# Side-chain changes in a nanobody against Immunity protein 8

An isoleucine on a helix, close to a leucine and flanked by acidic residues, marks this site on the target, Immunity protein 8 of a polymorphic toxin system from Pasteurellaceae.

Target sequence, possibly one domain of the protein: MLIFAELKRIDFNGYILNKDEAQIAILNSSYFISLCLSIGEKGKEGADFFNVDIFNTGWVREKKMVFGGNSFIFDDFDDFDDIEKYIKEFIGSIYGDSWSDVLIKLRRYFLWEYEDYQCID

Starting nanobody (VHH) sequence: QLQLVESGGGLVQAGGSMRLSCAASGSIIGYYVGWHRQAPGKQRELVAAINGDRTFYDDSVKGRFTISRDNTKNTVYLQMNSLKVEDTAVYYCARLDFEGESMIGYWGQGTQVTVSS

Co-folded model of the target and the binder:
């Protein structure tokens, strides 16, 4: 009974506020975009929320040091839809025997909204 | 203080061609410059953009529209071919910069494009 992760929605939670601004940003030699990802079980309603940053090599060169936790480098993309497709396909490759197993794998790459939350029975 | 002036709009029959120009009062080198359009009762949408040798086209205009620029004249062009009635809108030229926590926009006044069937 394998459970696959599925990207349900991308939202913007930094100074890039929407998809048009993101599309404009990726055409620059240096960009940084903060995303909120809604990720849930494939074929089921509902999602957990995760944060991830994306930027290009020009951003790294400009800042000289970038903390790389929960982030991806996307370089030479002209269409934000293609970036979304890569993120969707990456998330869709993550699976496990339960949502708890999938969640553990997702948290290797994305900052879970409840990262510090302790579930008390 | 940057000013952008669009020109070249007007009435054209479906299937026809038209070229829009956006003349800038200052440098556009190294900046994003894009064409946006707004039809009555609809949201403004990005149509095409250029920064350096990189370009973007909305799916609705791919293969029909071409964006280009002349850096010596500080001018950006939008060549529109195979025009459709759905392309009818006010077309705006914009230079859009990211500074701090917001996008700083320099917008032209717009030029009307009307495509008749």
């Amino acid at each position: 009974m394998l459970i696959f992760a599925e990207l349900k929605r991308i939202d913007f939670n930094g100074y890039i506020l929407n998809k048009d601004e993101a599309q404009i940003a990726i055409l620059n030699s240096s960009y940084f975009i903060s995303l909120c990802l809604s990720i849930g079980e494939k074929g089921k309603e509902g999602a957990d929320f995760f944060n991830v940053d994306i930027f290009n090599t020009g951003w790294v060169r400009e800042k000289k040091m970038v903390f790389g936790g929960n982030s991806f480098i996307f370089d030479d993309f002209d269409d934000f839809d293609d970036i979304e497709k890569y993120i969707k396909e990456f998330i869709g490759s993550i699976y496990g025997d339960s949502w708890s197993d999938v969640l553990i794998k997702l948290r290797r790459y994305f900052l879970w909204e409840y990262e510090d939350y302790q579930c008390i029975d | 203080q940057l000013q952008l002036v669009e020109s070249g709009g007007g009435l054209v029959q479906a299937g026809g061609s038209m070229r829009l120009s956006c003349a800038a009062s200052g440098s556009i080198i190294g900046y994003y410059v894009g064409w946006h359009r707004q039809a009555p009762g609809k949201q403004r949408e990005l149509v095409a953009a250029i920064n350096g040798d990189r370009t973007f086209y909305d799916d609705s205009v791919k293969g029909r529209f071409t964006i280009s620029r002349d850096n010596t004249k500080n001018t950006v062009y939008l060549q529109m071919n195979s025009l459709k009635v759905e392309d009818t809108a006010v077309y705006y030229c914009a230079r859009l910069d990211f500074e701090g926590e917001s996008m700083i926009g320099y917008w032209g006044q717009g030029t009307q494009v009307t495509v008749s069937s």

Numbering runs sequentially along each chain and follows no antibody scheme. All structures and effects on binding were computed predictions, and none was measured.

That isoleucine, target Ile24, initially lay against binder Tyr32 in CDR1 and Leu96 and Phe98 in CDR3. CDR2 met target Leu27 and the loop carrying Asp78 and Asp79. Each mutant was made from, and compared with, the best design so far, called the parent sequence.

## 1. Arginine 54 to methionine

In CDR2, Arg54 formed a salt bridge with target Asp78, rested on Leu27 and hydrogen-bonded to the backbone of Ile26 and Phe77. Changing it to methionine made predicted binding weaker. The nanobody could not be placed reliably, perhaps because methionine supplies neither the charge nor the hydrogen-bond donors.

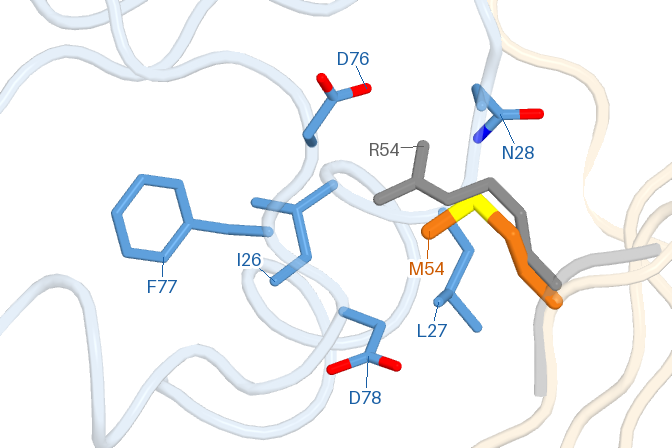
Arginine 54 (gray) to methionine (orange), with target residues including Ile26, Leu27, Phe77 and Asp78 in blue. Dashes in these pictures mark polar contacts in a single prediction; a bond that most other predictions lack is treated as absent in the text.

## 2. Asparagine 51 to methionine

Asn51 in CDR2 touched target Leu27 and hydrogen-bonded to its backbone. The methionine mutant was predicted to engage the target about as strongly as the parent sequence, and was not kept. Met51 only grazed Leu27, but binder Arg54 took up a bond to that backbone, possibly compensating.

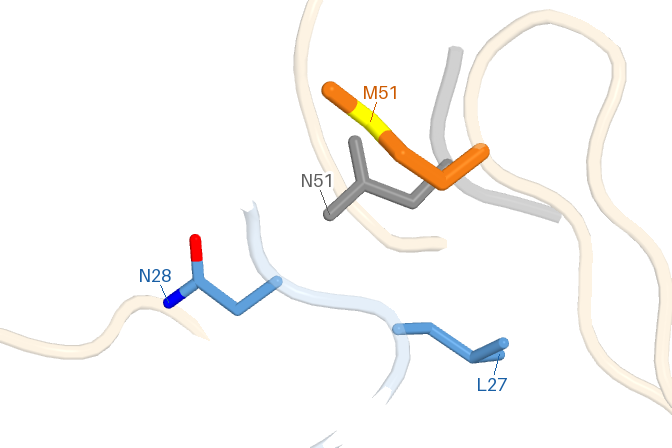
Asparagine 51 to methionine, beside target Leu27 and Asn28.

## 3. Phenylalanine 56 to arginine, serine 102 to valine

Phe56 in CDR2 lay against target Gln23 and Asp79, while Ser102 in CDR3 brushed target Tyr15. The computed verdict on this pair was strongly destabilizing for binding. No dependable arrangement of the complex emerged. Losing the aromatic ring may have mattered, but the two effects could not be separated.

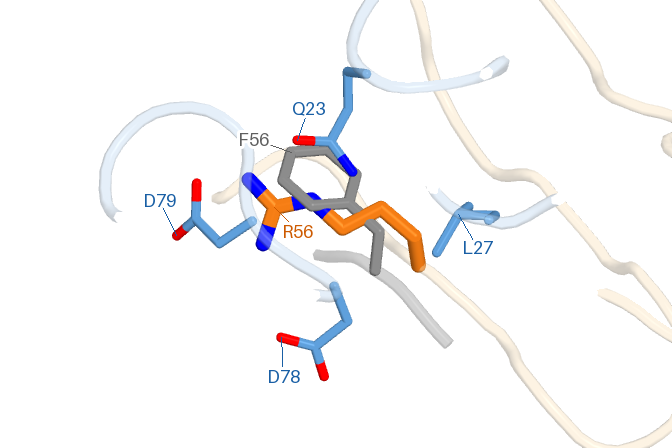
Phenylalanine 56 to arginine, with target Gln23, Leu27, Asp78 and Asp79.

## 4. Phenylalanine 98 to isoleucine, serine 102 to glutamine

In CDR3, Phe98 contacted target Ile16, Ile24 and Ala25, and Ser102 just reached target Tyr15. With both changes made, predicted binding went up, and this became the parent sequence.

Ile98 sat against target Ala25 and Asn28, while binder Gln102 remained peripheral. A smaller, branched hydrophobe may fit the end of the helix better, although neither change was tested alone.

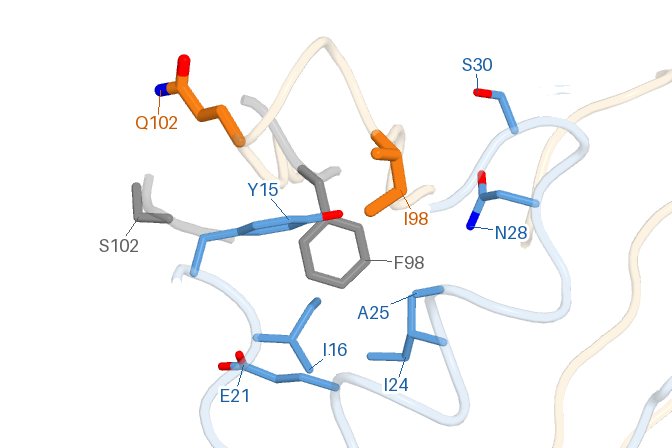
Phenylalanine 98 to isoleucine and serine 102 to glutamine, near target Tyr15, Ile16, Ile24, Ala25 and Asn28.

## 5. Alanine 49 to phenylalanine, glutamine 102 to leucine

Ala49 in CDR2 made marginal contact with target Leu27, as binder Gln102 did with target Tyr15. Changing them to phenylalanine and leucine made predicted binding much weaker, with no convincing bound position. A ring at 49 might crowd the helix, but the leucine could also have contributed.

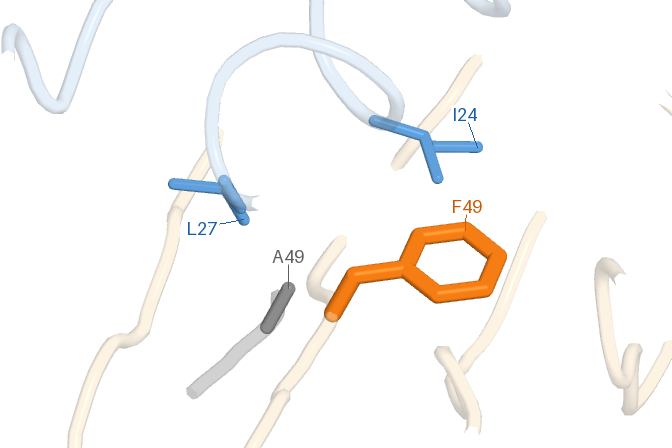
Alanine 49 to phenylalanine, beside target Ile24 and Leu27.

## 6. Threonine 55 to histidine

Thr55 in CDR2 scarcely reached target Asp78. The histidine mutant engaged the target about as strongly as the parent sequence in the prediction, and was set aside. His55 was similarly peripheral, suggesting that neither side chain contributed much.

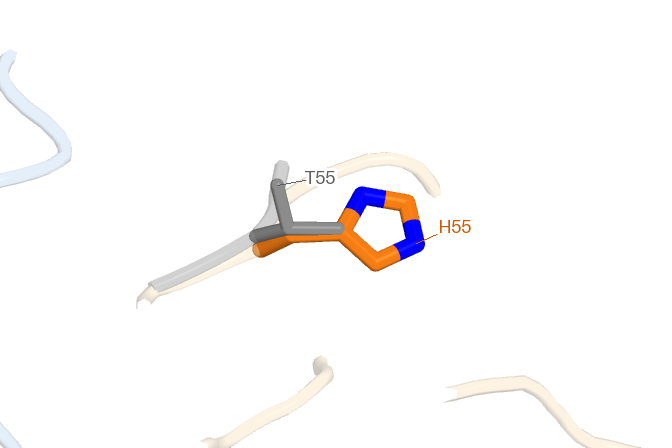
Threonine 55 to histidine, with no target residue close enough to draw.

## 7. Glycine 100 to tyrosine

Gly100 in CDR3 skimmed target Tyr15 and Trp59. The calculation judged tyrosine here destabilizing for binding. The new ring found no consistent partner on the target. Contacts explained little, though glycine may allow a loop shape that tyrosine disfavors.

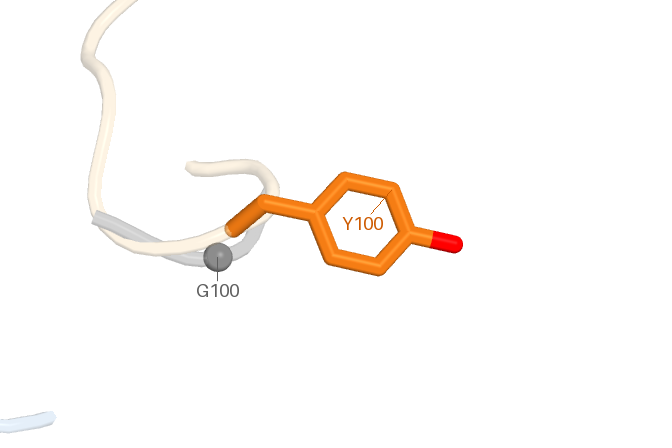
Glycine 100 to tyrosine, with no target residue near enough to show.

## 8. Leucine 96 to phenylalanine

Leu96 in CDR3 rested on target Ile24. When it was changed to phenylalanine, predicted binding rose, and the change was carried forward. Phe96 had the same partner, so its broader face probably covered that hydrophobic side chain more fully.

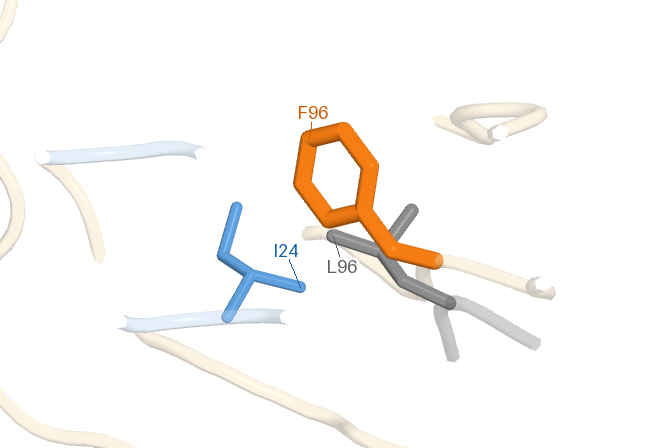
Leucine 96 to phenylalanine, next to target Ile24.

## 9. Tyrosine 32 to arginine, glutamate 101 to lysine

Binder Tyr32 covered target Ile24 and Leu27, and Glu101 in CDR3 leaned on target Tyr15. Introducing both positive charges made predicted binding far weaker and left the nanobody's placement uncertain. Arginine seemed a poor match for the two hydrophobic residues, but this mutant alone could not assign the loss.

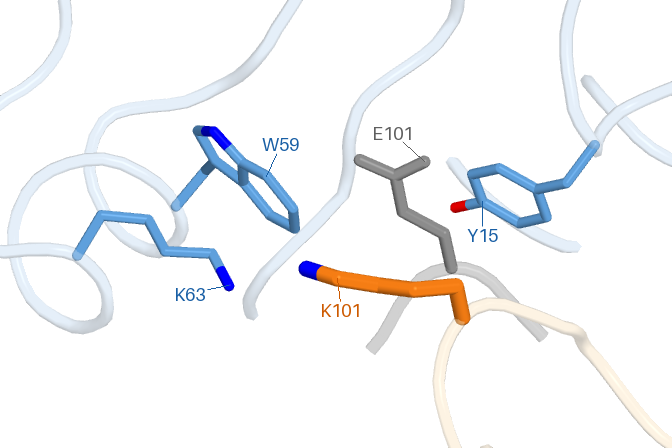
Glutamate 101 to lysine, laid onto the earlier design's pose, with target Tyr15, Trp59 and Lys63.

## 10. Phenylalanine 96 to tyrosine, glutamate 101 to arginine

Binder Phe96 and Glu101 touched target Ile24 and Tyr15, respectively. The double mutant was predicted to engage the target much less strongly than the parent sequence.

Tyr96 still met Ile24, and Arg101 reached target Tyr15, Phe32 and Trp59, so their contacts did not explain the drop. Burying a hydroxyl beside Ile24 was one possible cost.

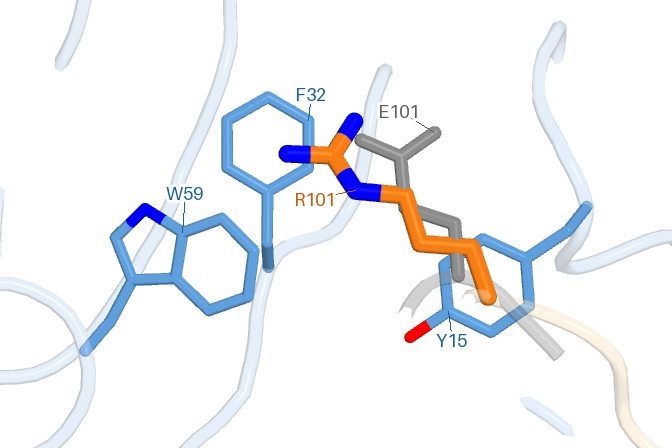
Glutamate 101 to arginine, with target Tyr15, Phe32 and Trp59.

## 11. Isoleucine 98 to tyrosine

In this parent sequence, Ile98 contacted target Tyr15, Ala25 and Asn28. Tyrosine came out as destabilizing for modelled binding. Yet it touched target Ile16, Ala25, Asn28 and Tyr31 and hydrogen-bonded to the backbone of target Phe32. Accommodating a large ring may have cost more than those contacts returned.

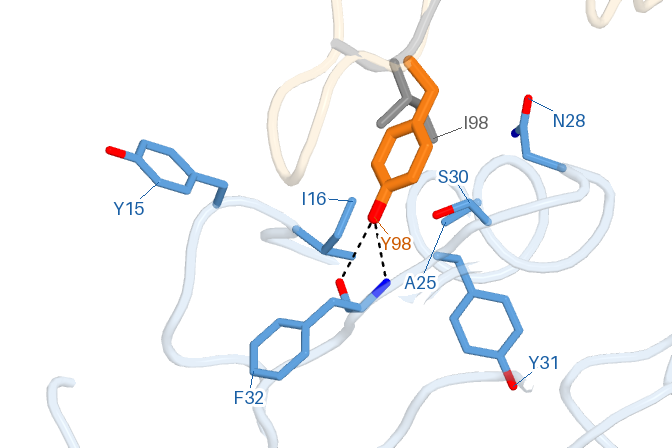
Isoleucine 98 to tyrosine, among target Ile16, Ala25, Asn28, Tyr31 and Phe32.

## 12. Tyrosine 32 to tryptophan, phenylalanine 96 to tyrosine

Both binder residues lay on target Ile24, with Tyr32 also covering Leu27. With the two changed together, predicted binding fell sharply.

Those contacts persisted, and Trp32 added a hydrogen bond to target Asn28, but binder Asn51 and Arg54 lost their bonds to the backbone of target Leu27 and Ile26, respectively. The bulky indole may have displaced CDR2. Tyr96, shared with mutant 10, was also suspect.

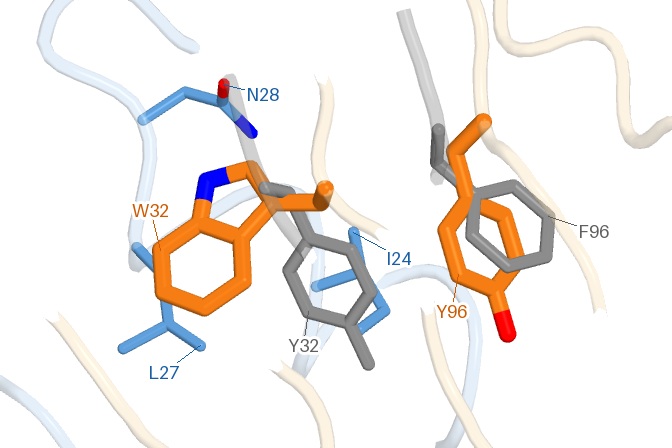
Tyrosine 32 to tryptophan and phenylalanine 96 to tyrosine, with target Ile24, Leu27 and Asn28.

## 13. Glutamate 101 to lysine

Binder Glu101 lay against target Tyr15. Lysine alone made predicted binding essentially no different, so glutamate stayed. Lys101 touched target Tyr15, Phe32 and Trp59, an aromatic patch apparently indifferent to the sign of the charge. This implicated Arg32, alone or in combination, in mutant 9.

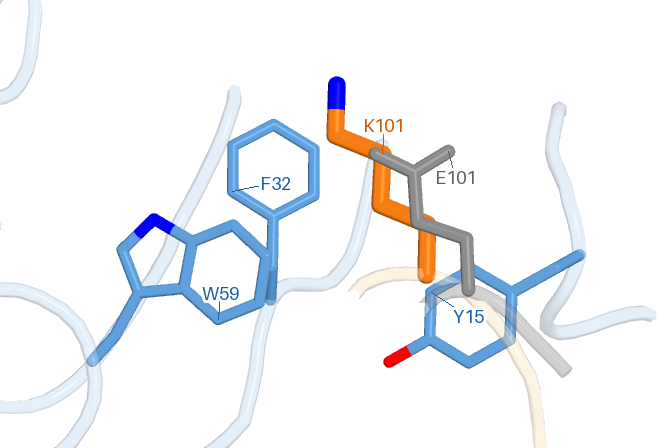
Glutamate 101 to lysine, beside target Tyr15, Phe32 and Trp59.

## 14. Phenylalanine 56 to aspartate

The ring of binder Phe56 spanned target Gln23 and Asp79. The aspartate mutant was computed to engage the target far less strongly than the parent sequence, and had no well-defined binding position. It probably sacrificed packing while bringing a repelling charge toward the acidic loop.

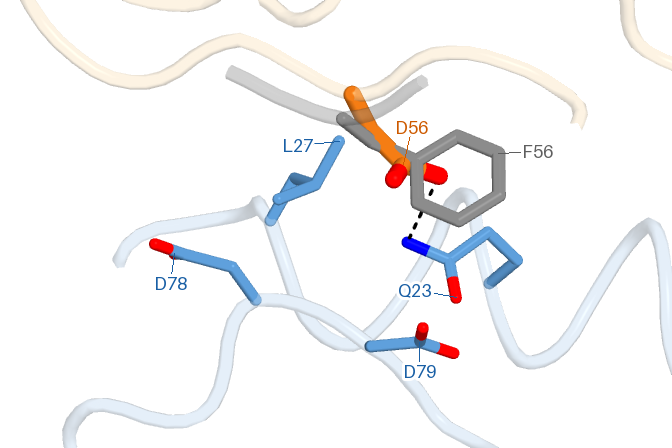
Phenylalanine 56 to aspartate, with target Gln23, Leu27, Asp78 and Asp79.

## 15. Arginine 54 to serine

Binder Arg54 still held target Asp78 and the backbone of Ile26 and Phe77. The predicted verdict on serine was heavily destabilizing for binding. Ser54 made only glancing contact with target Leu27 and Asp78, presumably being too short to bridge helix and loop, and it offered no charge.

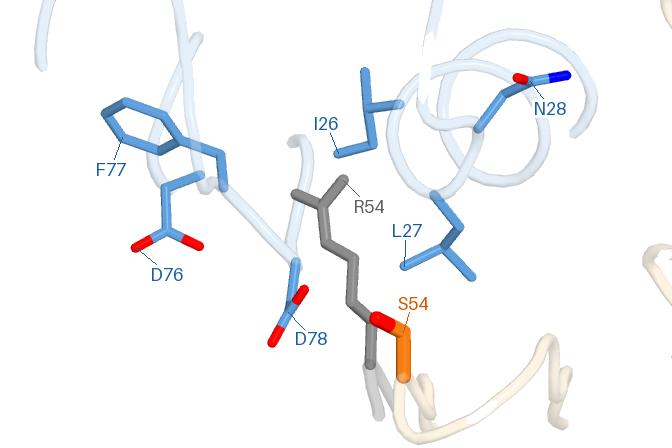
Arginine 54 to serine, near target Ile26, Leu27, Phe77 and Asp78.

## 16. Arginine 54 to asparagine

The same arginine, with its salt bridge and backbone bonds, was changed to asparagine. With this change, expected binding went down steeply. Asn54 hardly reached target Leu27. Together with methionine and serine, this suggested that neither length nor polarity alone could replace arginine.

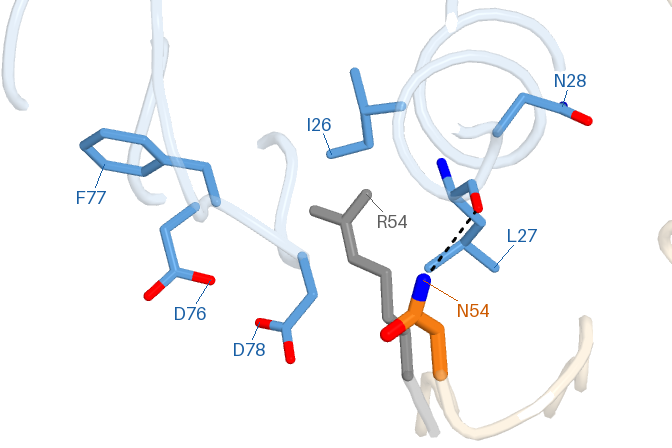
Arginine 54 to asparagine, near target Ile26, Leu27, Phe77 and Asp78.

## 17. Isoleucine 98 to glutamate

Binder Ile98 sat among target Tyr15, Ala25 and Asn28. Glutamate made predicted binding much weaker. It touched and hydrogen-bonded to Tyr15 but left the other two, and one bond probably could not repay lost packing and the cost of desolvating a carboxylate.

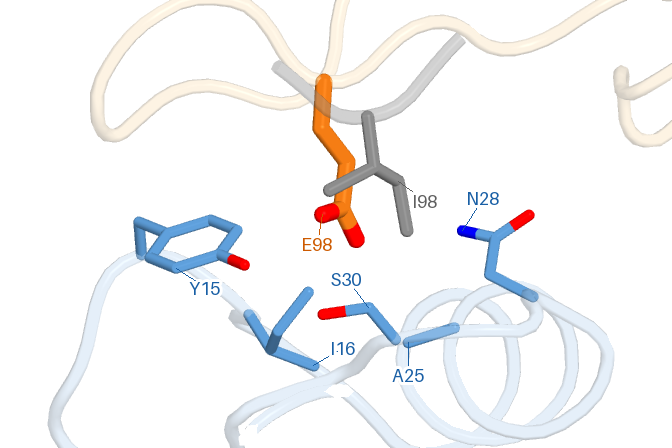
Isoleucine 98 to glutamate, with target Tyr15, Ala25 and Asn28.

## 18. Phenylalanine 56 to alanine

Binder Phe56, resting on target Gln23 and Asp79, was changed to alanine. This mutant was predicted to engage the target far more weakly than the parent sequence. Ala56 touched target Gln23 and Leu27 but not Asp79. Since no charge was introduced, the ring itself appeared to matter.

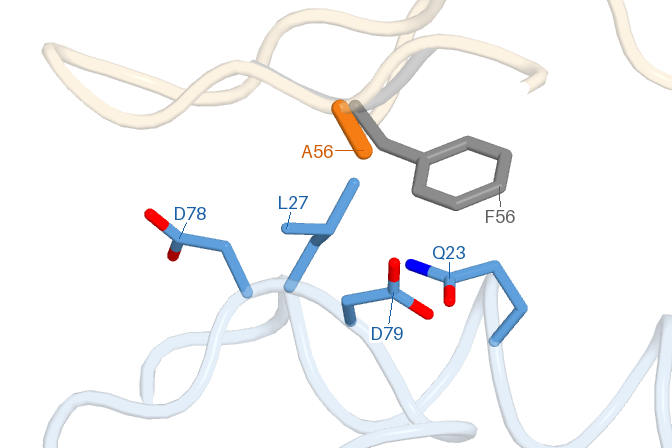
Phenylalanine 56 to alanine, with target Gln23, Leu27, Asp78 and Asp79.

## 19. Tyrosine 32 to valine

Tyr32 in CDR1 lay across target Ile24 and Leu27. Valine was computed to be stabilizing for binding, and was kept. It retained both partners and added target Asn28, while framework Leu46 gained contacts with target Asp20 and Ile24, including a backbone hydrogen bond to Asp20. The compact side chain may have let the helix settle closer, although binder Ile98 lost touch with target Tyr15 and Ala25.

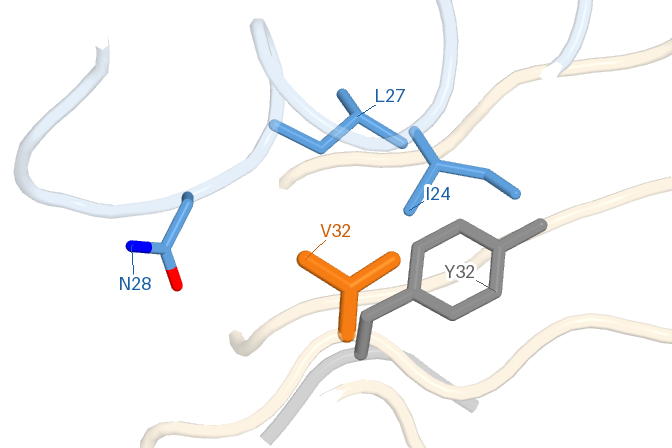
Tyrosine 32 to valine, beside target Ile24, Leu27 and Asn28.

## What the target wants

Mutant 19 was the best design, with a confidently modelled interface and far better predicted binding than the start. It carried tyrosine 32 to valine, leucine 96 to phenylalanine, phenylalanine 98 to isoleucine and serine 102 to glutamine.

Final sequence: QLQLVESGGGLVQAGGSMRLSCAASGSIIGYVVGWHRQAPGKQRELVAAINGDRTFYDDSVKGRFTISRDNTKNTVYLQMNSLKVEDTAVYYCARFDIEGEQMIGYWGQGTQVTVSS

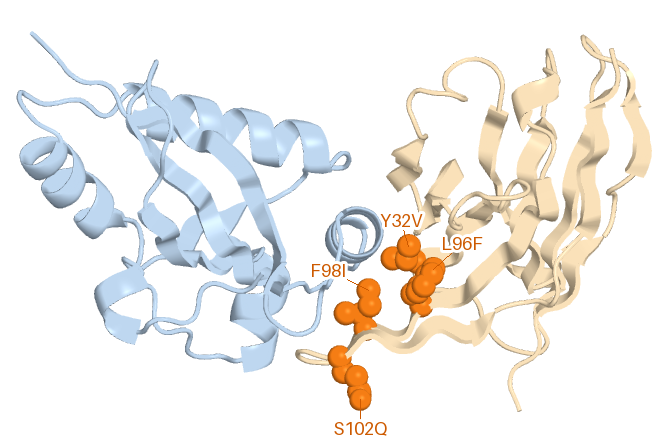
The final complex, with the target pale blue, the binder pale orange and side chains differing from the start as orange spheres.

Around target Ile24, Leu27 and Asn28, the predictions favored hydrophobic binder side chains of particular sizes: compact valine at 32, phenylalanine at 96 and branched isoleucine at 98. At the target's acidic loop, they favored binder Arg54, with its salt bridge and backbone hydrogen bonds, and the ring of binder Phe56. Binder positions 51, 55 and 101 each tolerated the single change tested.

The predictions argued against replacing Arg54 or Phe56, putting tyrosine or glutamate at 98, or exchanging Gly100 for tyrosine. Arginine or tryptophan at 32, phenylalanine at 49 and tyrosine at 96 also looked unfavorable, though only in paired changes. Overall, they favored a good fit against the helix over simply reaching more target residues.